# Fitting an antibody to the helices of SdpR

This site asks a binder to cover a greasy patch of aromatic and aliphatic side chains while satisfying the charged groups and exposed backbone around it. The target is the transcriptional repressor SdpR from Coriobacteriales, or possibly one domain of it. Every structure and effect described here comes from a computer prediction, not a measurement.

Target sequence: MVGDGFKALSDPTRRRILELLGERDMTAGEIGEHFLQNKATLSHHLEVLREAGLVEAERRGRNVLYRLDTTVLQGLISWFLGLTETEASDEG

Starting antibody Fv: VH: EVQLVQSGAEVKKPGSSVKVSCKASGGSFSSHGISWVRQAPGQGLEWMGVILPEVDFIDYAQKFQGRVTITADESTSTAYMELSSLRSEDTAVYYCARYPSPSDPDKRVYWGQGTLVTVSS VL: NFMLTQPHSVSESPGKTVTISCTRSSGTRVKLIVQWYQQRPGSAPTTVIYRNDKRASGVPDRFSGSIDSSSNSASLTISGLKTEDEADYYCQSLYILRFDIVFGGGTKLTVL

Predicted starting complex, target first:
Amino acid sequence: MVGDGFKALSDPTRRRILELLGERDMTAGEIGEHFLQNKATLSHHLEVLREAGLVEAERRGRNVLYRLDTTVLQGLISWFLGLTETEASDEG
Amino acid sequence: EVQLVQSGAEVKKPGSSVKVSCKASGGSFSSHGISWVRQAPGQGLEWMGVILPEVDFIDYAQKFQGRVTITADESTSTAYMELSSLRSEDTAVYYCARYPSPSDPDKRVYWGQGTLVTVSS
Amino acid sequence: NFMLTQPHSVSESPGKTVTISCTRSSGTRVKLIVQWYQQRPGSAPTTVIYRNDKRASGVPDRFSGSIDSSSNSASLTISGLKTEDEADYYCQSLYILRFDIVFGGGTKLTVL
């Protein structure tokens, strides 16, 4: 349900995280450099985004790289604008 | 057959508040996002905020954060926008706009007729 | 700051073709999705194009929309221009990364 995506988007810290990841993929450490919040709070935000499907986490050695899931975001845009259609009626 | 009917024009003094209503008919209400958009005389469209009742989501344009409150009453199919601390530059026509629901074959955005709010001393 | 830029005005003769551009201020990794609205004086806007290139119900097929992802832009094209097409035209998109609905500045179309 898209409701989880919109709930994840309701927090300004999470929106700022998505904005950063819209520029490039980042580790939690790199993301944390942009916030004053402690690491536990940041980890919670990243988990909420990951559970909503808005970001993906990929293990790269000792680090976890986060990336934006543009397919999920595109789905939220289409849903919000009322543009989601069945496969038979949508080329998009 | 979808209609959005807004409350009538208002004349307000600086520092006061205004609350504009937008009653929807001819379709479902809670499955649609409702935006408020204003247009100052001779100017373009300016988004103020949106409410999506089905998912309990409300968001405001940064410019209006702290001055605008958007609400909806699902039982009367009515959305409201309240703008506080009015200034002369808030003089504008205020529109509500309803986005299509995801399942609607009709993909038009429906607009209310507009509500002129004039702020003058 | 996310912005949609349109030319302030365009003009063309009846029967000709006009194109109105709408350019997103910064590239993001999110696909550009644009709606187009027509607004005649004294009236509320009406939908012309949704989802980049789909015509709203009742809109003549001489109206078309397109996007160019490489230039972060959308275009509204009106062929066979008629005097009743004289109006203001707005593009609109959603900046999902901050969840902002954004309108372009509007383009006044004059049909000479």

Antibody residues carry VH or VL and are numbered sequentially along each chain; all other residues are the target's. Each variant is built on the current lead, initially the starting Fv.

## The acidic rim and the hydrophobic patch

The first variant pairs VL p.Arg29Lys with VL p.Arg98Thr. VL Arg29 forms a salt bridge with Asp25, lies against Arg24 and hydrogen-bonds to the Leu21 backbone, while VL Arg98 bridges to Glu19. In silico, affinity declines relative to the current lead. No reliable pose emerges, so the cause is uncertain, though lysine may keep the charge without reproducing arginine's hydrogen-bond geometry.

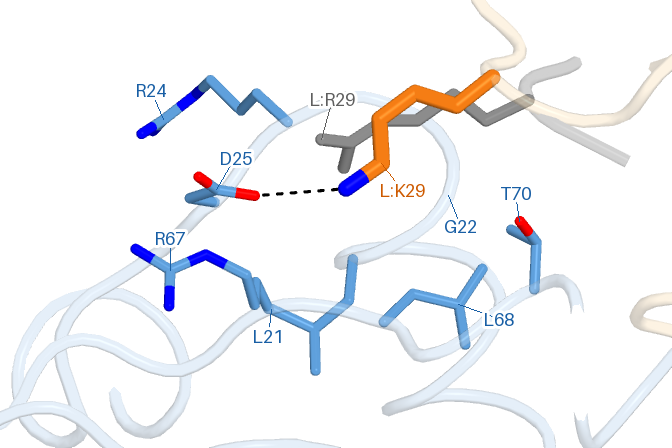
VL p.Arg29Lys near Leu21, Arg24 and Asp25, with the old side chain gray, the new one orange and target residues blue. These views use one predicted model apiece and draw its polar contacts as dashes; the text counts only contacts that most of the models share.

VH p.Pro102Trp and VL p.Ile96Phe put aromatic rings where proline touches Trp79 and isoleucine touches Leu73 and Ile77. The predicted binding call is a loss. The model cannot settle on a complex; crowding by either ring is plausible.

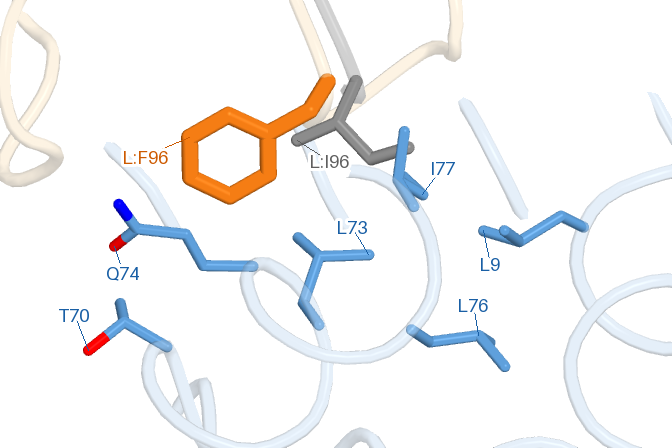
VL p.Ile96Phe among Leu9, Leu73, Leu76 and Ile77.

VH p.Tyr99Met replaces a ring resting on Leu81, and VH p.Lys107Asn replaces a lysine hydrogen-bonded to the Gly82 backbone. The computed verdict is an equivalent binder, and neither edit is kept. Methionine only grazes Leu81, and asparagine brushes Gly82 and Glu87. Either the old contacts matter little, or new ones compensate: VL Ile96 now meets Leu9, and VL Leu97 meets Leu73.

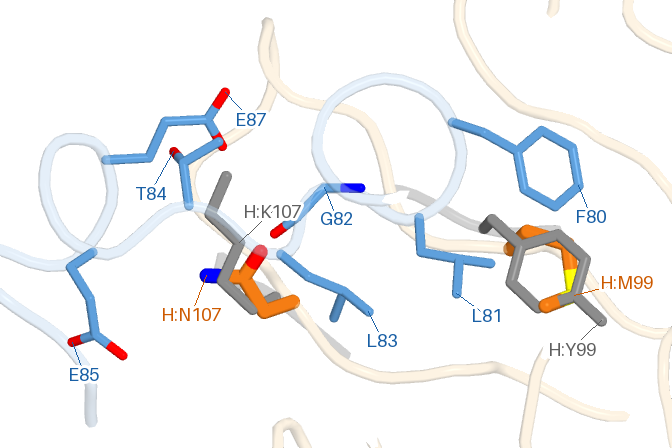
VH p.Lys107Asn and VH p.Tyr99Met near Leu81, Gly82 and Glu87.

Next come VH p.Phe57Asp, VH p.Ser101Lys and VL p.Phe99Tyr. VH Phe57 covers Phe6 and Ser10, VL Phe99 covers Phe6 and Leu9, and VH Ser101 skims Gly82. Following these edits, the Fv is expected to bind less tightly. Its placement is unresolved, but trading a ring for a carboxylate beside Phe6 could be costly, as could burying a new hydroxyl.

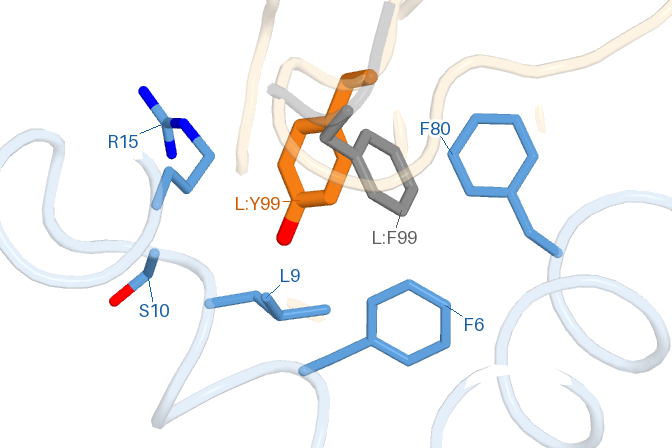
VL p.Phe99Tyr beside Phe6, Leu9 and Phe80.

## Around target Glu19

VH p.Ile58Thr alters a residue with no stable target contact, while VL p.Arg98Pro removes the arginine paired with Glu19. When both are introduced, the modelled complex is weaker. There is no trustworthy geometry to inspect; proline, which restricts the backbone and lacks an amide hydrogen, may disturb CDR-L3.

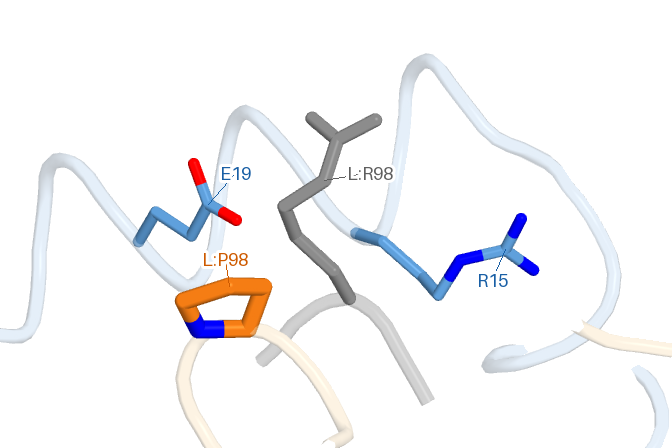
VL p.Arg98Pro with Arg15 and Glu19.

VL p.Arg98Tyr changes the same arginine, alongside VL p.Tyr50Met, at a framework position touching Leu83. Affinity in silico falls below the current lead's. The pose is uncertain, so contacts cannot tell us which edit is responsible.

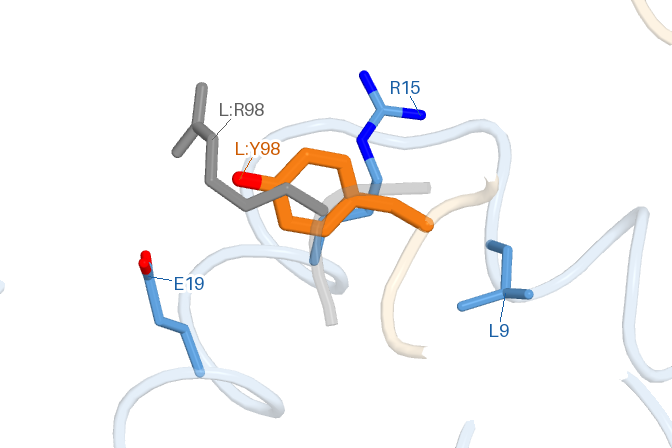
VL p.Arg98Tyr, overlaid on the earlier design's pose, near Leu9, Arg15 and Glu19.

VH p.Ser101Gly and VL p.Tyr95Ala trim a serine that skims Gly82 and a tyrosine hydrogen-bonded to Glu19. The computed call is a loss of binding. Without a dependable structure, the missing tyrosine and a more flexible CDR-H3 both remain possible causes.

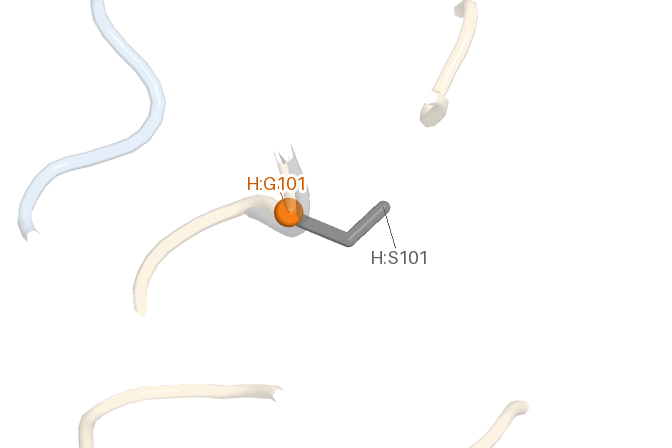
VH p.Ser101Gly, with no target residue close enough to draw.

VL p.Lys31Glu comes with VL p.Leu97Pro. The lysine's backbone hydrogen-bonds to Gln74, and the leucine sits against Leu18 and Glu19. The predicted verdict is a comparable binder, so the current lead stays. Glutamate also bonds to Gln74, and proline keeps both of leucine's neighbours, which probably explains the tolerance.

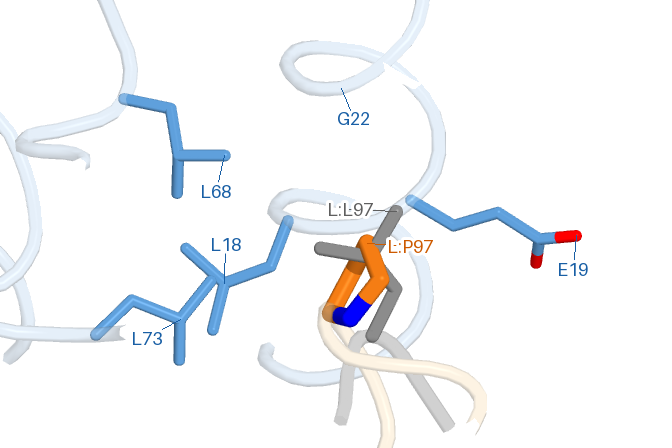
VL p.Leu97Pro near Leu18, Glu19 and Leu73.

VH p.Pro53Tyr and VL p.Asp53Asn, both at positions without persistent target contact, accompany another try of VL p.Arg98Thr at the Glu19 salt bridge. Following these edits, the Fv is predicted to bind far more tightly, and all three enter the current lead.

VL Thr98 still touches Glu19, and its backbone hydrogen-bonds to Arg15. Neither position 53 engages the target, but VH His32 takes over Trp79 from VH Pro102, which now meets Gly82, and VL Val30 reaches Leu73. The loops may have resettled, though no single edit can take the credit. The salt bridge is evidently dispensable in this setting, which casts suspicion on VL p.Arg29Lys in the first variant.

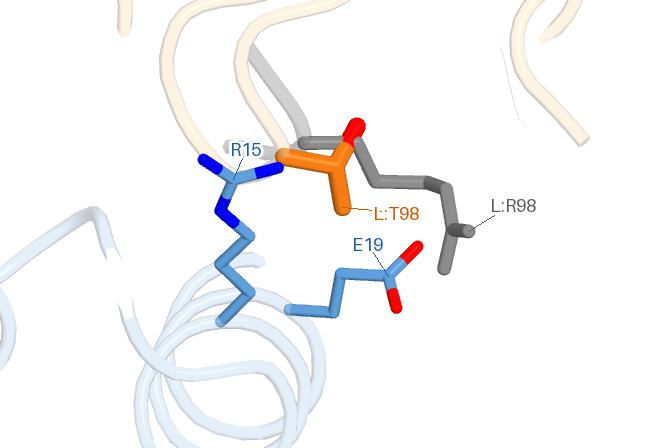
VL p.Arg98Thr with Arg15 and Glu19.

## The Trp79 helix and the adjoining loop

VH p.Ser101Arg and VL p.Leu94Asn replace the serine at the edge of Gly82 and a leucine seated against Ile77 and Phe80. With these introduced, the predicted complex is far weaker. It has no well-defined pose. An amide would be a poor partner for those nonpolar side chains, although the bulky arginine may contribute.

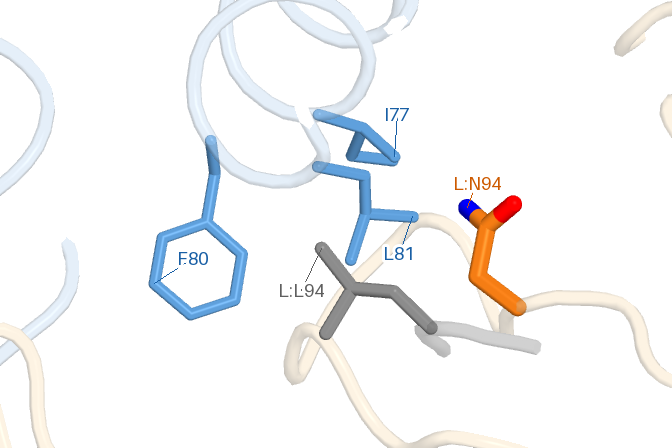
VL p.Leu94Asn beside Ile77, Phe80 and Leu81.

VH p.Glu54Val changes a glutamate that just reaches Trp79, and VL p.Asn52His a residue with no regular target partner. In silico, affinity drops far below the current lead's. Valine rests on Trp79 and histidine grazes Asp90, but VH His32 and VH Val55 lose Trp79, and VL Ile96 loses Leu9. These losses may outweigh the contacts gained here and elsewhere.

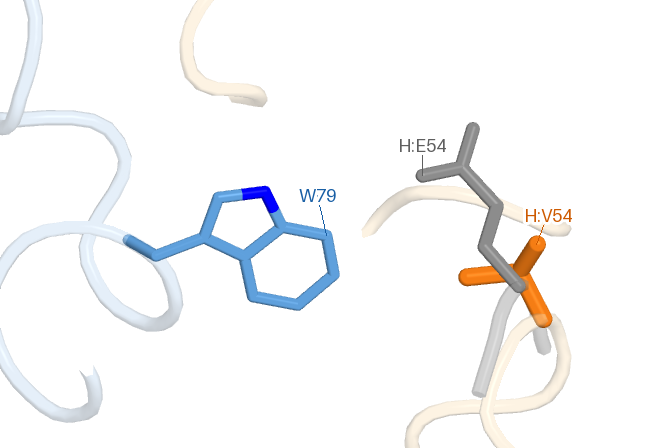
VH p.Glu54Val next to Trp79.

VH p.Glu54Leu revisits that glutamate, together with VL p.Val30Trp and VL p.Arg51Gln. VL Val30 touches Leu73 and Gln74; VL Arg51 lies along Leu83 and forms a salt bridge with Glu91. The predicted binding call is a large loss. No convincing pose is found. Tryptophan may be too big, glutamine cannot keep the ion pair, and both hydrophobic replacements of VH Glu54 have now accompanied losses.

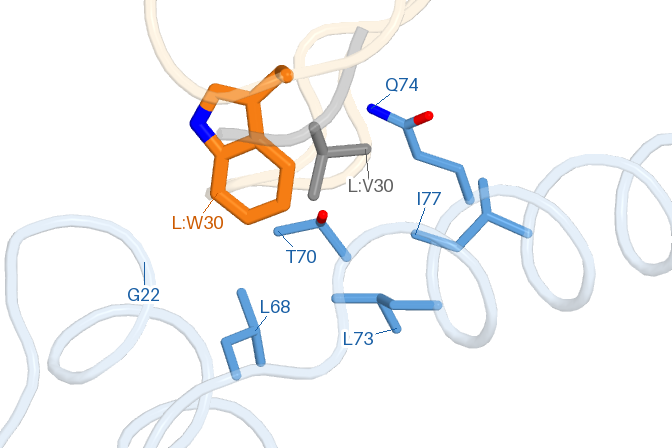
VL p.Val30Trp near Thr70, Leu73 and Gln74.

VH p.His32Arg and VL p.Val30Ile lengthen a histidine that touches Trp79 and bonds to its backbone, and the valine beside Leu73 and Gln74. The computed verdict is a greatly improved binder, and both edits join the current lead.

Arginine keeps the Trp79 interactions, adds a hydrogen bond to the Leu83 backbone and leans on Phe80. Its long reach and multiple donors probably suit the carbonyls exposed where the helix ends. Isoleucine, just one carbon larger than valine, keeps the old neighbours and adds Thr70.

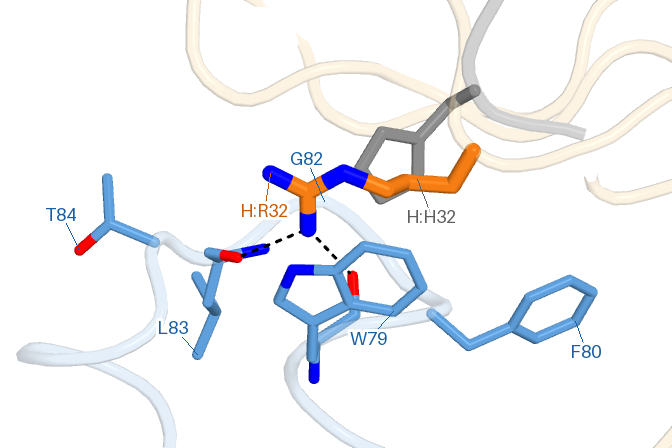
VH p.His32Arg with Trp79, Phe80 and Leu83.

VH p.Arg32Thr shortens that backbone-bonding arginine, while VH p.Arg108Lys changes a residue without lasting target contact. Following these edits, the Fv is expected to bind less tightly. Threonine makes no stable contact, VH Tyr99 loses Leu81, and VH Pro100 loses Gly82. Since the other edit is conservative, losing VH Arg32 is the likelier cause.

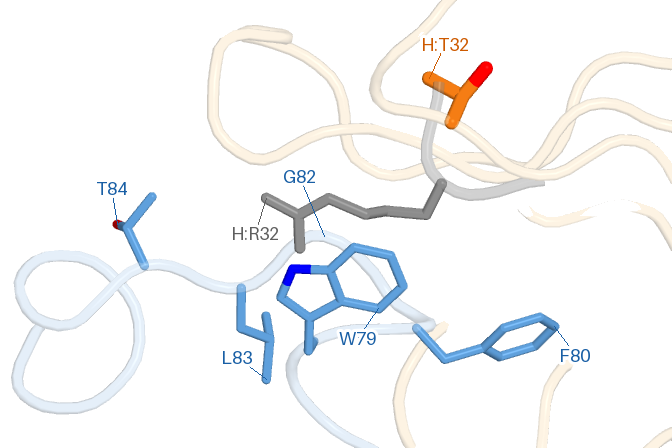
VH p.Arg32Thr with Trp79, Phe80 and Leu83.

VH p.Pro100His and VH p.Pro102Met replace CDR-H3 prolines, the first against Leu81 and Gly82, the second against Thr84. When they are introduced, the modelled complex is far weaker. Histidine only brushes Leu83, methionine finds no steady partner, and VH Arg32 loses Phe80. The prolines may hold the loop in a shape that supports neighbouring contacts.

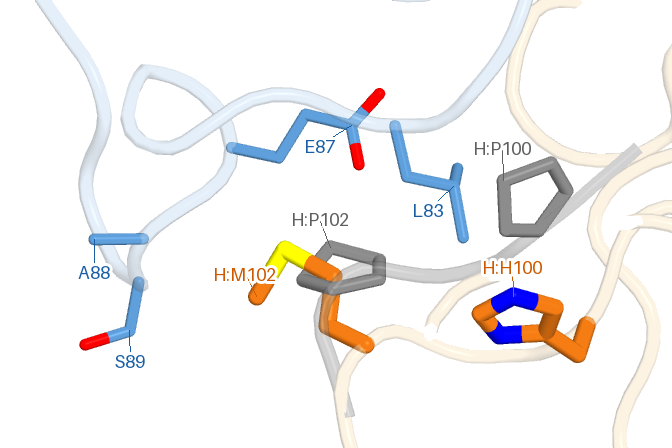
VH p.Pro102Met and VH p.Pro100His near Leu83, Glu87, Ala88 and Ser89, with the old binder overlaid on the new pose.

## The whole interface

The best design carries VH p.His32Arg, VH p.Pro53Tyr, VL p.Val30Ile, VL p.Asp53Asn and VL p.Arg98Thr. Its interface is confidently modelled, and it is predicted to bind far better than the starting Fv.

Final sequence: VH: EVQLVQSGAEVKKPGSSVKVSCKASGGSFSSRGISWVRQAPGQGLEWMGVILYEVDFIDYAQKFQGRVTITADESTSTAYMELSSLRSEDTAVYYCARYPSPSDPDKRVYWGQGTLVTVSS VL: NFMLTQPHSVSESPGKTVTISCTRSSGTRIKLIVQWYQQRPGSAPTTVIYRNNKRASGVPDRFSGSIDSSSNSASLTISGLKTEDEADYYCQSLYILTFDIVFGGGTKLTVL

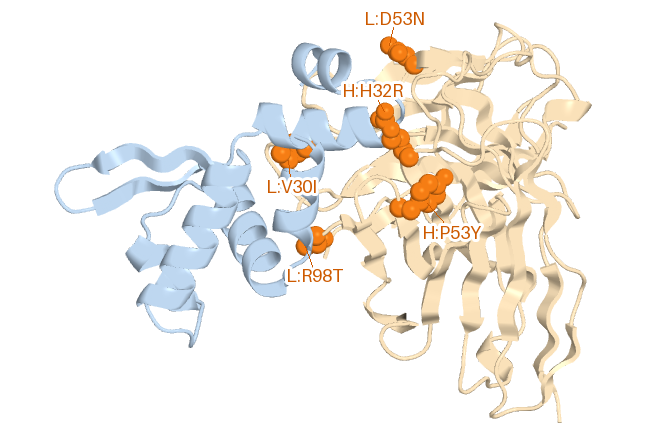
The final complex, with the target pale blue, the binder pale orange and side chains that differ from the start as orange spheres.

The predictions favor a nonpolar centre: rings at VH Phe57 and VL Phe99 against Phe6, and medium-sized aliphatic residues at VL Ile30, VL Leu94 and VL Ile96 along Leu73, Ile77 and Phe80. At the edges they favor arginines, with VH Arg32 bonding to backbone at the helix end and, less certainly, VL Arg29 and VL Arg51 pairing with Asp25 and Glu91. VL position 98 can do without a charge, and VL positions 31 and 97 tolerate change.

They argue against bulky rings at VL positions 30 and 96, polar groups in the centre, hydrophobic replacements for VH Glu54, and removing VH Pro100 and VH Pro102. Because every variant combines edits, each of these single-position preferences remains an inference.